Side-chain swaps in a minibinder against a Sphingomonas peptidase

The surface covered by the binder centred on a helix of the target, a Sphingomonas peptidase, where proline, leucine and phenylalanine formed a nonpolar patch beside two arginines. Neighbouring loops added acidic side chains, exposed backbone and smaller nonpolar spots. All structures and outcomes described here were computed, and none rested on a binding measurement.

Target sequence: MAIRISRYVLNGIKSLSADAAPREACGLLFGEGATIADFSVTQNVAANPHRHFEIDPAALFAALRAERRGGPRIQGYWHSHPSGDAQPSITDGAMAAPDGKLWAIVAAGEVLCWRAGGEGLHGRFMPVAFVEADEPSV

Starting binder, 63 residues: MKVKFSSEKSLDRFKEVNRAVYEQHPELMPDIDKLLNDAEEIEATLSQAFQMILDLIDKALDQ

The two are predicted to dock like this:
């Protein structure tokens, strides 16, 4: 089943990435099944946010707790590469678990998606295609 | 995300979460401390560690 990402999400993460440059912006992706319908912005707590991202642990804990209470379901993560390269870095691979989560990388006004698993780039990321959706299901 | 912190800021935010959990659930402190030590040893993801903490909290609230 192809991944569907709402235009709202794509435009939102592109806009936030541009605003944060030259720092990496980052956050969470939310949705149901193969659809990504919402996102959040989280503080980038990496030691060098110009070259790396790290999701704020407090934001992650809150999102996991909300998910258990019937809130938005976490489908993955997004972050930006101000360098313009939408491929995950070696550091991204070292930080990622092979958990099947989606990773959306924003670079040069485009978004590429990757699935974290046990193979692919850096032994972790397989590229995945997506289609843009005008509006997610409510 | 693995339980490895790239910065003092990232670690401080993690400690803030744990402190809030301990304040709300002081009876769980030994279980959570053991759980976090085990998670660090096996390089569990941050999400996995937090899920295990939330499992402990939810179990305690059912009592």
């Amino acid at each position: 089943m192809a991944i569907r990402i709402s235009r709202y999400v794509l435009n939102g993460i592109k806009s936030l990435s541009a605003d944060a440059a030259p720092r990496e912006a980052c956050g969470l992706l939310f949705g149901e099944g193969a659809t990504i319908a919402d996102f959040s912005v989280t503080q980038n707590v990496a030691a060098n946010p110009h070259r790396h991202f790290e999701i704020d642990p407090a934001a992650l804990f809150a999102a996991l707790r909300a998910e258990r209470r019937g809130g938005p379901r976490i489908q993955g993560y997004w972050h930006s590469h101000p360098s313009g390269d939408a491929q995950p870095s070696i550091t991204d691979g070292a930080m990622a678990a092979p958990d099947g989560k989606l990773w959306a990388i924003v670079a040069a006004g485009e978004v590429l998606c990757w699935r974290a698993g046990g193979e692919g780039l850096h032994g972790r990321f397989m590229p995945v295609a997506f289609v843009e959706a005008d509006e997610p299901s409510v | 995300m693995k339980v490895k912190f790239s910065s003092e800021k990232s670690l401080d935010r993690f400690k803030e979460v744990n402190r809030a959990v301990y304040e709300q659930h002081p009876e769980l402190m030994p279980d959570i401390d053991k759980l976090l030590n085990d998670a660090e040893e096996i390089e569990a993801t941050l999400s996995q560690a937090f899920q295990m903490i939330l499992d402990l909290i939810d179990k305690a609230l059912d009592q």

The binder's first helix lay against target Val45, Asp56, Pro57 and Phe61. Its third helix placed Phe50 and Leu54 on the nonpolar patch and two aspartates beside target Arg68. In each trial a script made swaps in the best binder so far, called the reference, and the variant was compared with that reference.

Trial 1 combined Met1Phe and Ser47Asn. Binder Met1, in the N-terminal loop, had rested on target Met95, while Ser47, in the third helix, had grazed target Leu60 and Leu64. The variant scored far below the reference. It could not be placed reliably on the target, and the effects of the two larger side chains could not be separated.

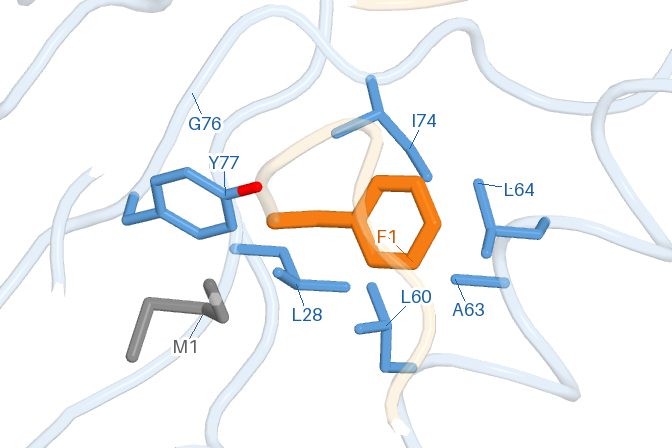
Met1Phe overlaid on the reference pose near target Leu60, Leu64 and Tyr77, with the old side chain gray, the new one orange and target residues blue. In every panel, a dashed line is a polar contact in that particular model; the text follows the consensus of the predictions, so the two can differ.

Trial 2 made Lys9Glu in the first helix, where lysine had lain against target Gln43 and Val45. The swap was predicted to stabilize the complex and was carried forward. Glutamate kept the Val45 contact and hydrogen-bonded to Gln43, as did binder Arg13, while binder Lys4 gained contacts with target Ala94 and Met95. A carboxylate probably suited the target's amide, and may also have steadied Arg13 one helical turn away.

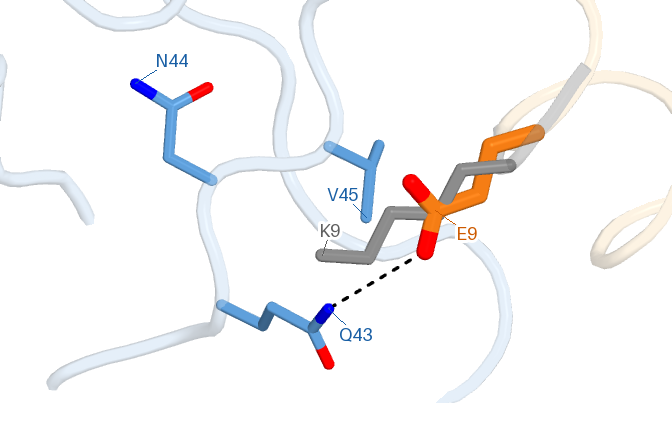
Lys9Glu beside target Gln43, Asn44 and Val45.

Trial 3 paired Val21Met, at a first-helix contact with target Phe61, with Ser47Thr, where serine had lightly touched target Leu60, Leu64 and Tyr77. The result was a much poorer predicted binder. Methionine still met Phe61, and threonine packed against Leu64 and hydrogen-bonded to Tyr77, so the contacts did not explain the loss.

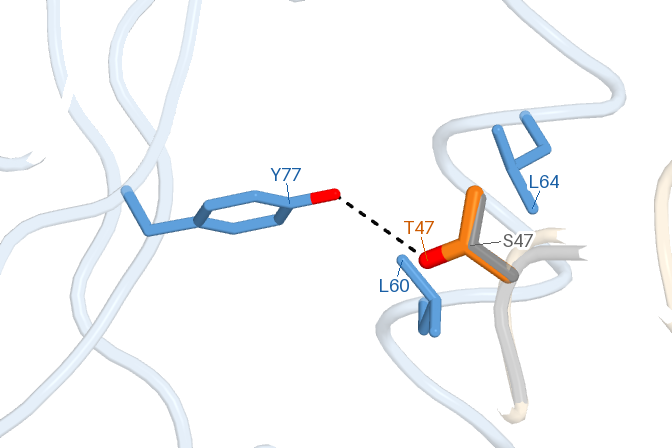
Ser47Thr with target Leu60, Leu64 and Tyr77.

Trial 4 introduced Phe14Ile and Gln51Leu. The first-helix phenylalanine had only brushed target Pro57, whereas the third-helix glutamine had hydrogen-bonded to target Arg68 through both side chain and backbone. Together the swaps were predicted to diminish binding sharply. No dependable arrangement of the complex emerged. Leucine lacks glutamine's hydrogen-bonding amide, but either swap could have been responsible.

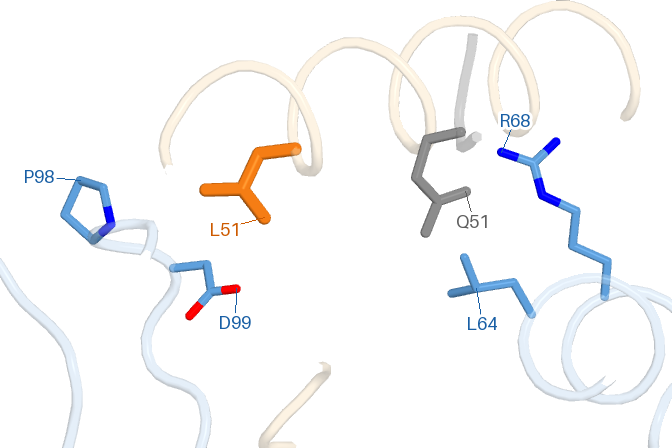
Gln51Leu overlaid on the reference pose near target Leu64 and Arg68.

In trial 5, Arg13His replaced a first-helix residue that had formed a salt bridge with target Asp56, hydrogen-bonded to Gln43 and leaned on Pro57. The variant scored about level with the reference and was not adopted. Histidine hydrogen-bonded to Asp56 and kept the Pro57 contact, suggesting that a shorter polar group could stand in for the salt bridge.

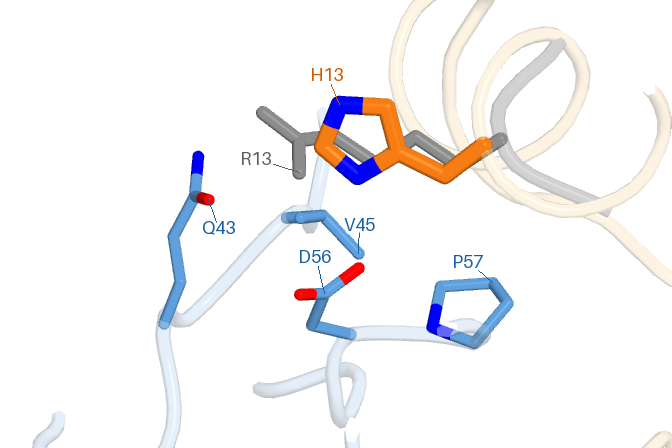
Arg13His among target Gln43, Val45, Asp56 and Pro57.

Trial 6 joined Lys4Met to Asp58Asn. The loop lysine had touched target Met95 and hydrogen-bonded to the Ala94 backbone, and the third-helix aspartate had formed a salt bridge with target Arg68. The pair was predicted to destabilize the complex. Methionine only skimmed target Glu54, and the neutral asparagine scarcely reached Arg68. The loss of either polar link may have contributed.

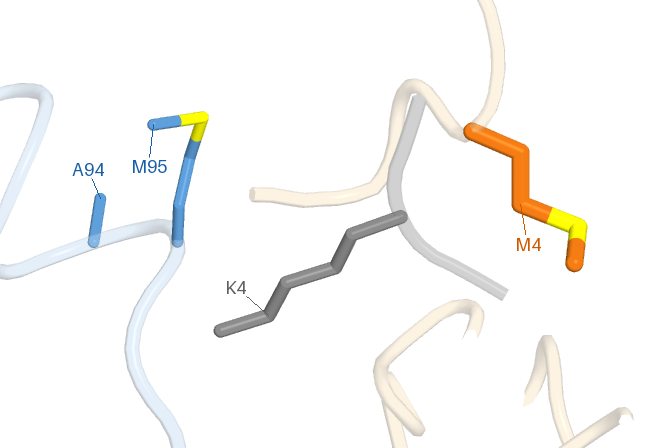
Lys4Met near target Ala94 and Met95.

Trial 7 tested Phe14Val alone, at the binder's faint contact with target Pro57. This variant scored far below the reference, and its position on the target was uncertain. Since the ring had made so little contact, it may have mattered mainly by supporting the binder's own helices, a role that the smaller valine would fill poorly.

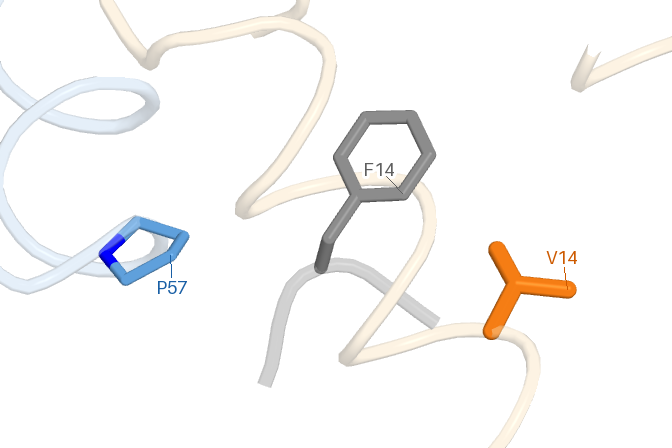
Phe14Val overlaid on the reference pose beside target Pro57.

Trial 8 made Arg13Ile and Asp55Glu. Both old residues had formed salt bridges, the arginine with target Asp56 and the third-helix aspartate with target Arg68. Binding was predicted to diminish greatly, and no new contacts could be assigned with confidence. Unlike histidine, isoleucine could offer Asp56 no side-chain hydrogen bond, although the longer acid at position 55 might also have fitted badly.

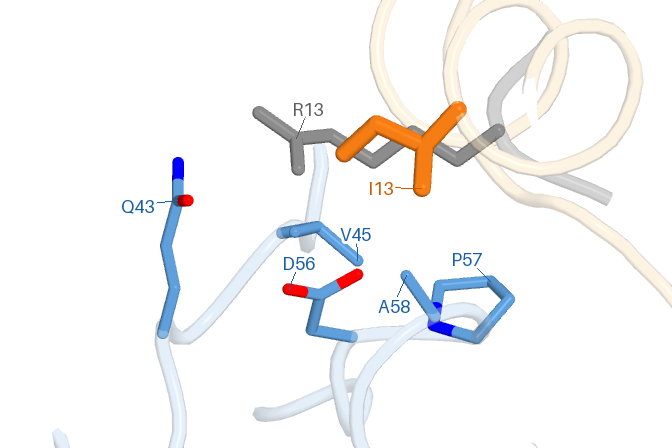
Arg13Ile with target Gln43, Val45, Asp56 and Pro57.

Trial 9 changed the same binder aspartate, a partner of target Arg68, through Asp55Gln alone. Predicted binding was essentially unchanged, and the reference stood. Glutamine made only glancing contact with Arg68, while binder Gln51 gained packing against target Leu64. This salt bridge appeared dispensable, perhaps because binder Asp58 still supplied a negative charge.

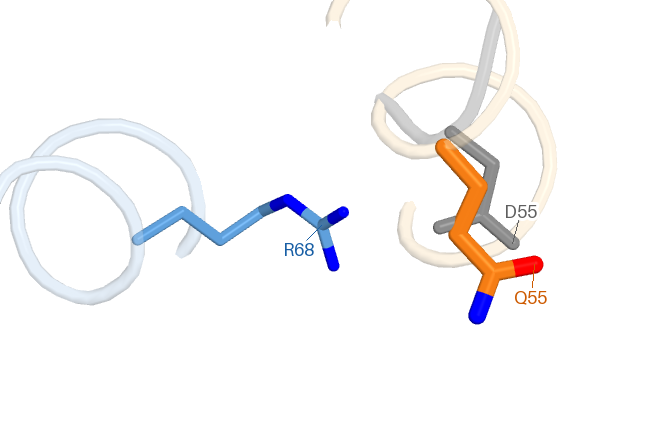
Asp55Gln beside target Arg68.

Trial 10 combined Lys4Phe, at the loop contact with target Ala94 and Met95, with Leu54Tyr. The leucine had nestled among target Phe61, Leu64, Arg65 and Arg68. The variant was a poorer predicted binder. Tyrosine kept those neighbours and hydrogen-bonded to the Phe61 backbone, but phenylalanine hardly engaged the target, and binder Met1 settled against target Phe53 and Tyr77. Either ring may have forced an unfavourable adjustment.

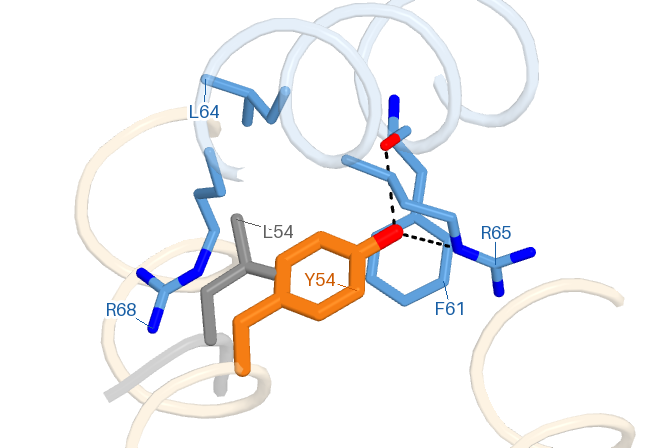
Leu54Tyr among target Phe61, Leu64, Arg65 and Arg68.

Trial 11 placed Ser7Gln in the loop before the first helix, where serine had hydrogen-bonded to the backbone of target Val45 and touched Ala47. The swap was predicted to destabilize the complex severely. Glutamine found no lasting partner, and binder Lys4 and Glu9 lost their hydrogen bonds to the target. This close approach to the target backbone probably required a short side chain.

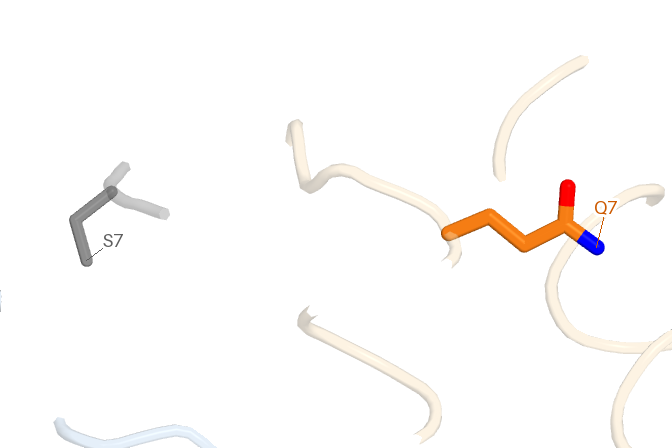
Ser7Gln, with the earlier binder overlaid on the new pose.

Trial 12 coupled Ser7Val, at that same backbone contact, with Thr45Ala, whose loop threonine had rested on target Ala97. A far poorer predicted binder resulted, with no trustworthy placement on the target. Valine lacks serine's hydroxyl, a plausible cause, though the alanine's share remained unknown.

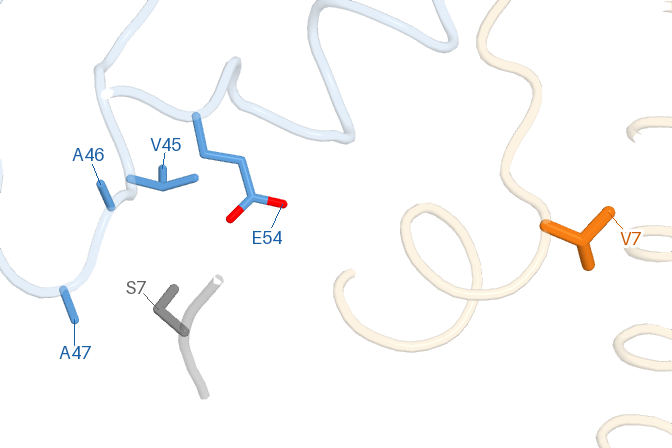
Ser7Val overlaid on the reference pose near target Val45, Ala47 and Glu54.

Trial 13 examined Leu54Thr alone, in the site lined by target Phe61, Leu64, Arg65 and Arg68. It scored below the reference. Threonine retained the arginines but lost Phe61 and Leu64. A new salt bridge from binder Asp58 to target Arg65 apparently did not make up for the missing nonpolar packing.

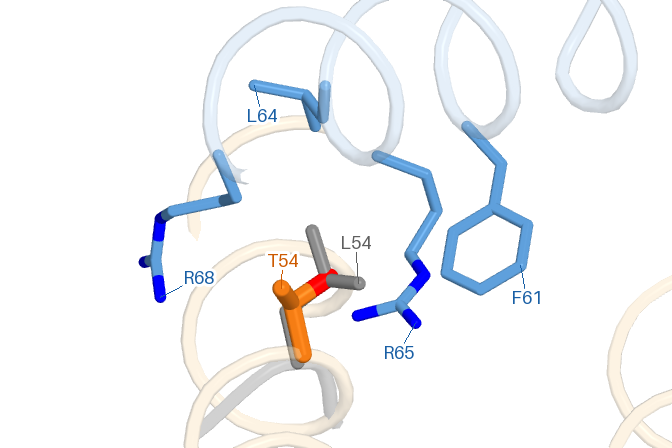
Leu54Thr with target Phe61, Leu64, Arg65 and Arg68.

Trial 14 brought together Phe14Leu and Leu46Ser. The phenylalanine had grazed target Pro57, and the third-helix leucine had packed against target Pro57 and Leu60. The swaps were predicted to diminish binding greatly. The binder shifted, with Leu14 meeting target Phe61 and Ser46 scarcely reaching Leu60. Removing the ring, or putting a hydroxyl beside a nonpolar patch, could each have been costly.

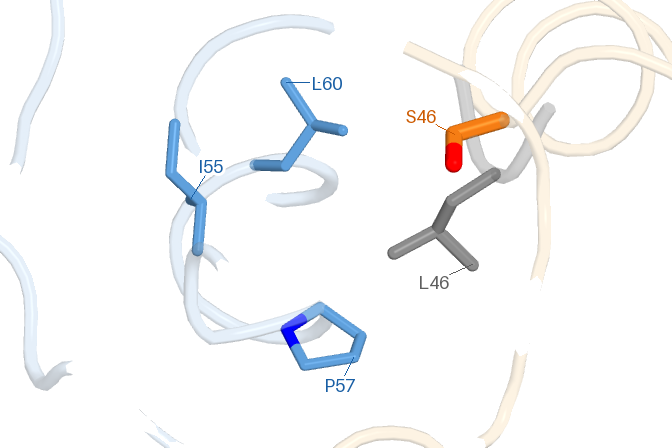
Leu46Ser near target Ile55, Pro57 and Leu60.

Trial 15 made two loop swaps, Lys4Ile and His25Tyr. The lysine had contacted target Ala94 and Met95, while the histidine had no consistent target partner. The pair was predicted to boost binding, and the variant became the reference. Isoleucine gave up the Ala94 hydrogen bond but stayed on Met95, and tyrosine hydrogen-bonded to target Arg65. The gain may have come from nonpolar packing, tyrosine's longer reach, or both.

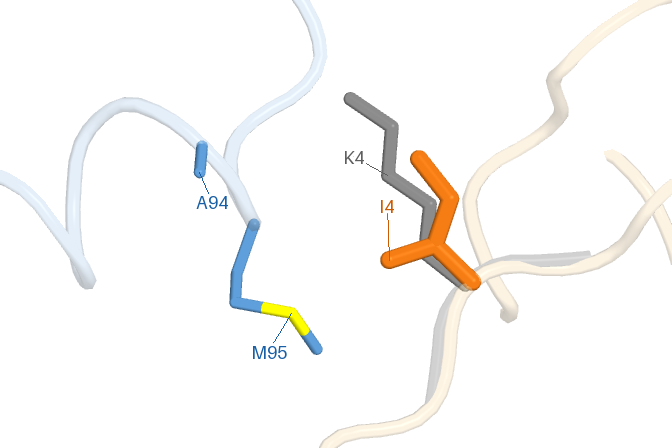
Lys4Ile beside target Ala94 and Met95.

In trial 16, Gln24Glu altered a first-helix residue that had hydrogen-bonded to target Arg65. The variant scored about the same as the reference and was not kept. A salt bridge replaced the hydrogen bond, its attraction perhaps offset by the cost of drawing a charge away from water.

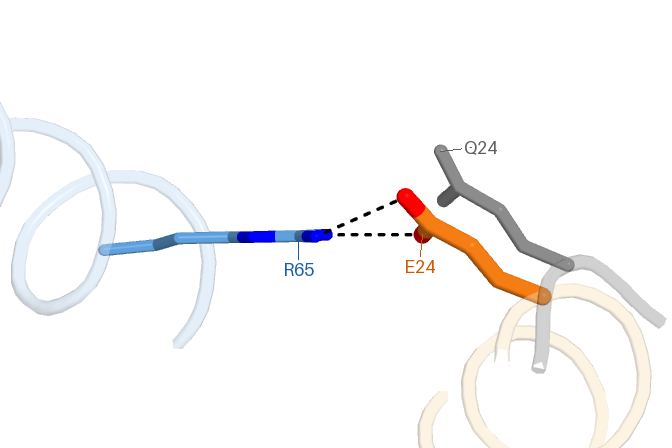
Gln24Glu beside target Arg65.

Trial 17 tried Ser7Asp, where serine still contacted target Ala47 and the Val45 backbone. The swap was predicted to destabilize the complex. Aspartate hydrogen-bonded to the Ala47 backbone instead and sat close to target Glu54, where repulsion between the acids probably counted against it.

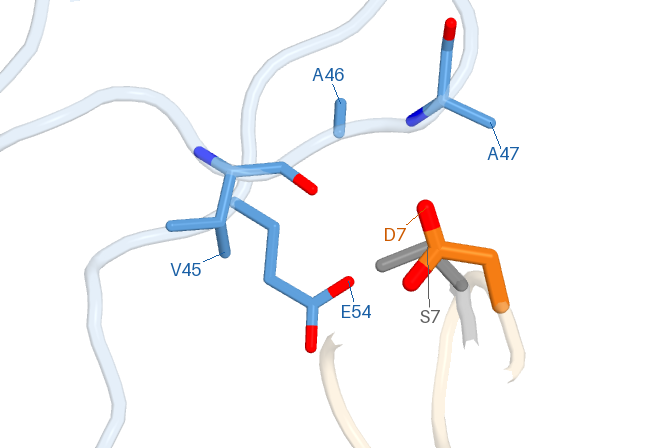
Ser7Asp with target Val45, Ala47 and Glu54.

Trial 18 applied Leu46Ala and Ser47Ala in the third helix. The leucine had lain on target Pro57 and Leu60, and the serine had brushed target Leu60, Leu64 and Tyr77. The variant scored above the reference and replaced it. Binder Ala46 made little contact, but Ala47 packed against target Leu60, while binder Phe14 and Gln51 gained packing on target Pro57 and Leu64, respectively. Small, helix-favouring residues may have let the binder seat more snugly, though neither swap was tested alone.

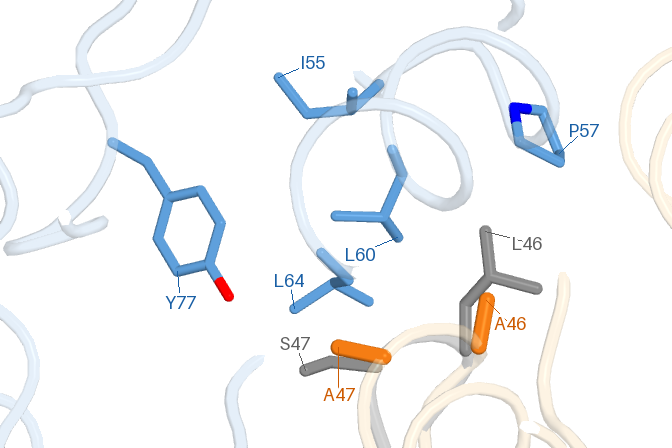
Leu46Ala and Ser47Ala near target Pro57, Leu60, Leu64 and Tyr77.

That variant was the best overall. It carried Lys4Ile, Lys9Glu, His25Tyr, Leu46Ala and Ser47Ala, scored far above the starting design, and had a confidently predicted interface.

Final binder: MKVIFSSEESLDRFKEVNRAVYEQYPELMPDIDKLLNDAEEIEATAAQAFQMILDLIDKALDQ

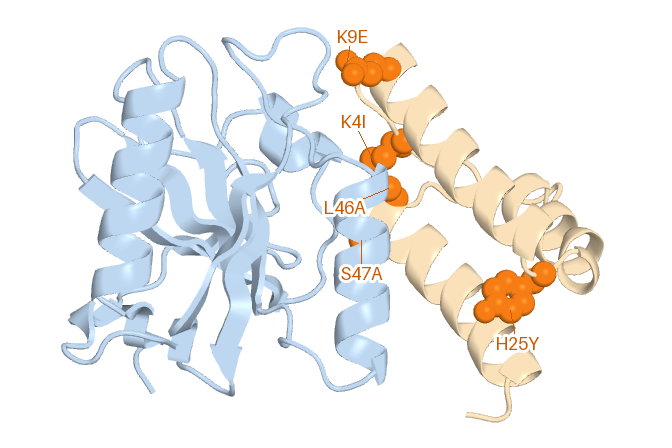
The final complex, with the target pale blue, the binder pale orange and side chains that differ from the start as orange spheres.

Overall, the predictions favoured nonpolar cover for target Pro57, Leu60, Phe61 and Leu64, supplied by binder Phe14, Val17, Val21, Phe50 and Leu54, with alanines at positions 46 and 47. Around this core they favoured a small hydrogen-bonding serine at binder position 7, glutamate at 9, a polar partner for target Asp56 at 13, and the combination of Ile4 on target Met95 with Tyr25 on target Arg65. Binder Ser6 and Ser10 hydrogen-bonded to target Glu54, and binder Gln51, Asp55 and Asp58 engaged target Arg68, although a charge at binder position 55 or 24 brought no clear predicted benefit. The clearest changes to avoid, each tested alone, were a longer or acidic side chain at position 7 and a small branched one in place of Phe14 or Leu54.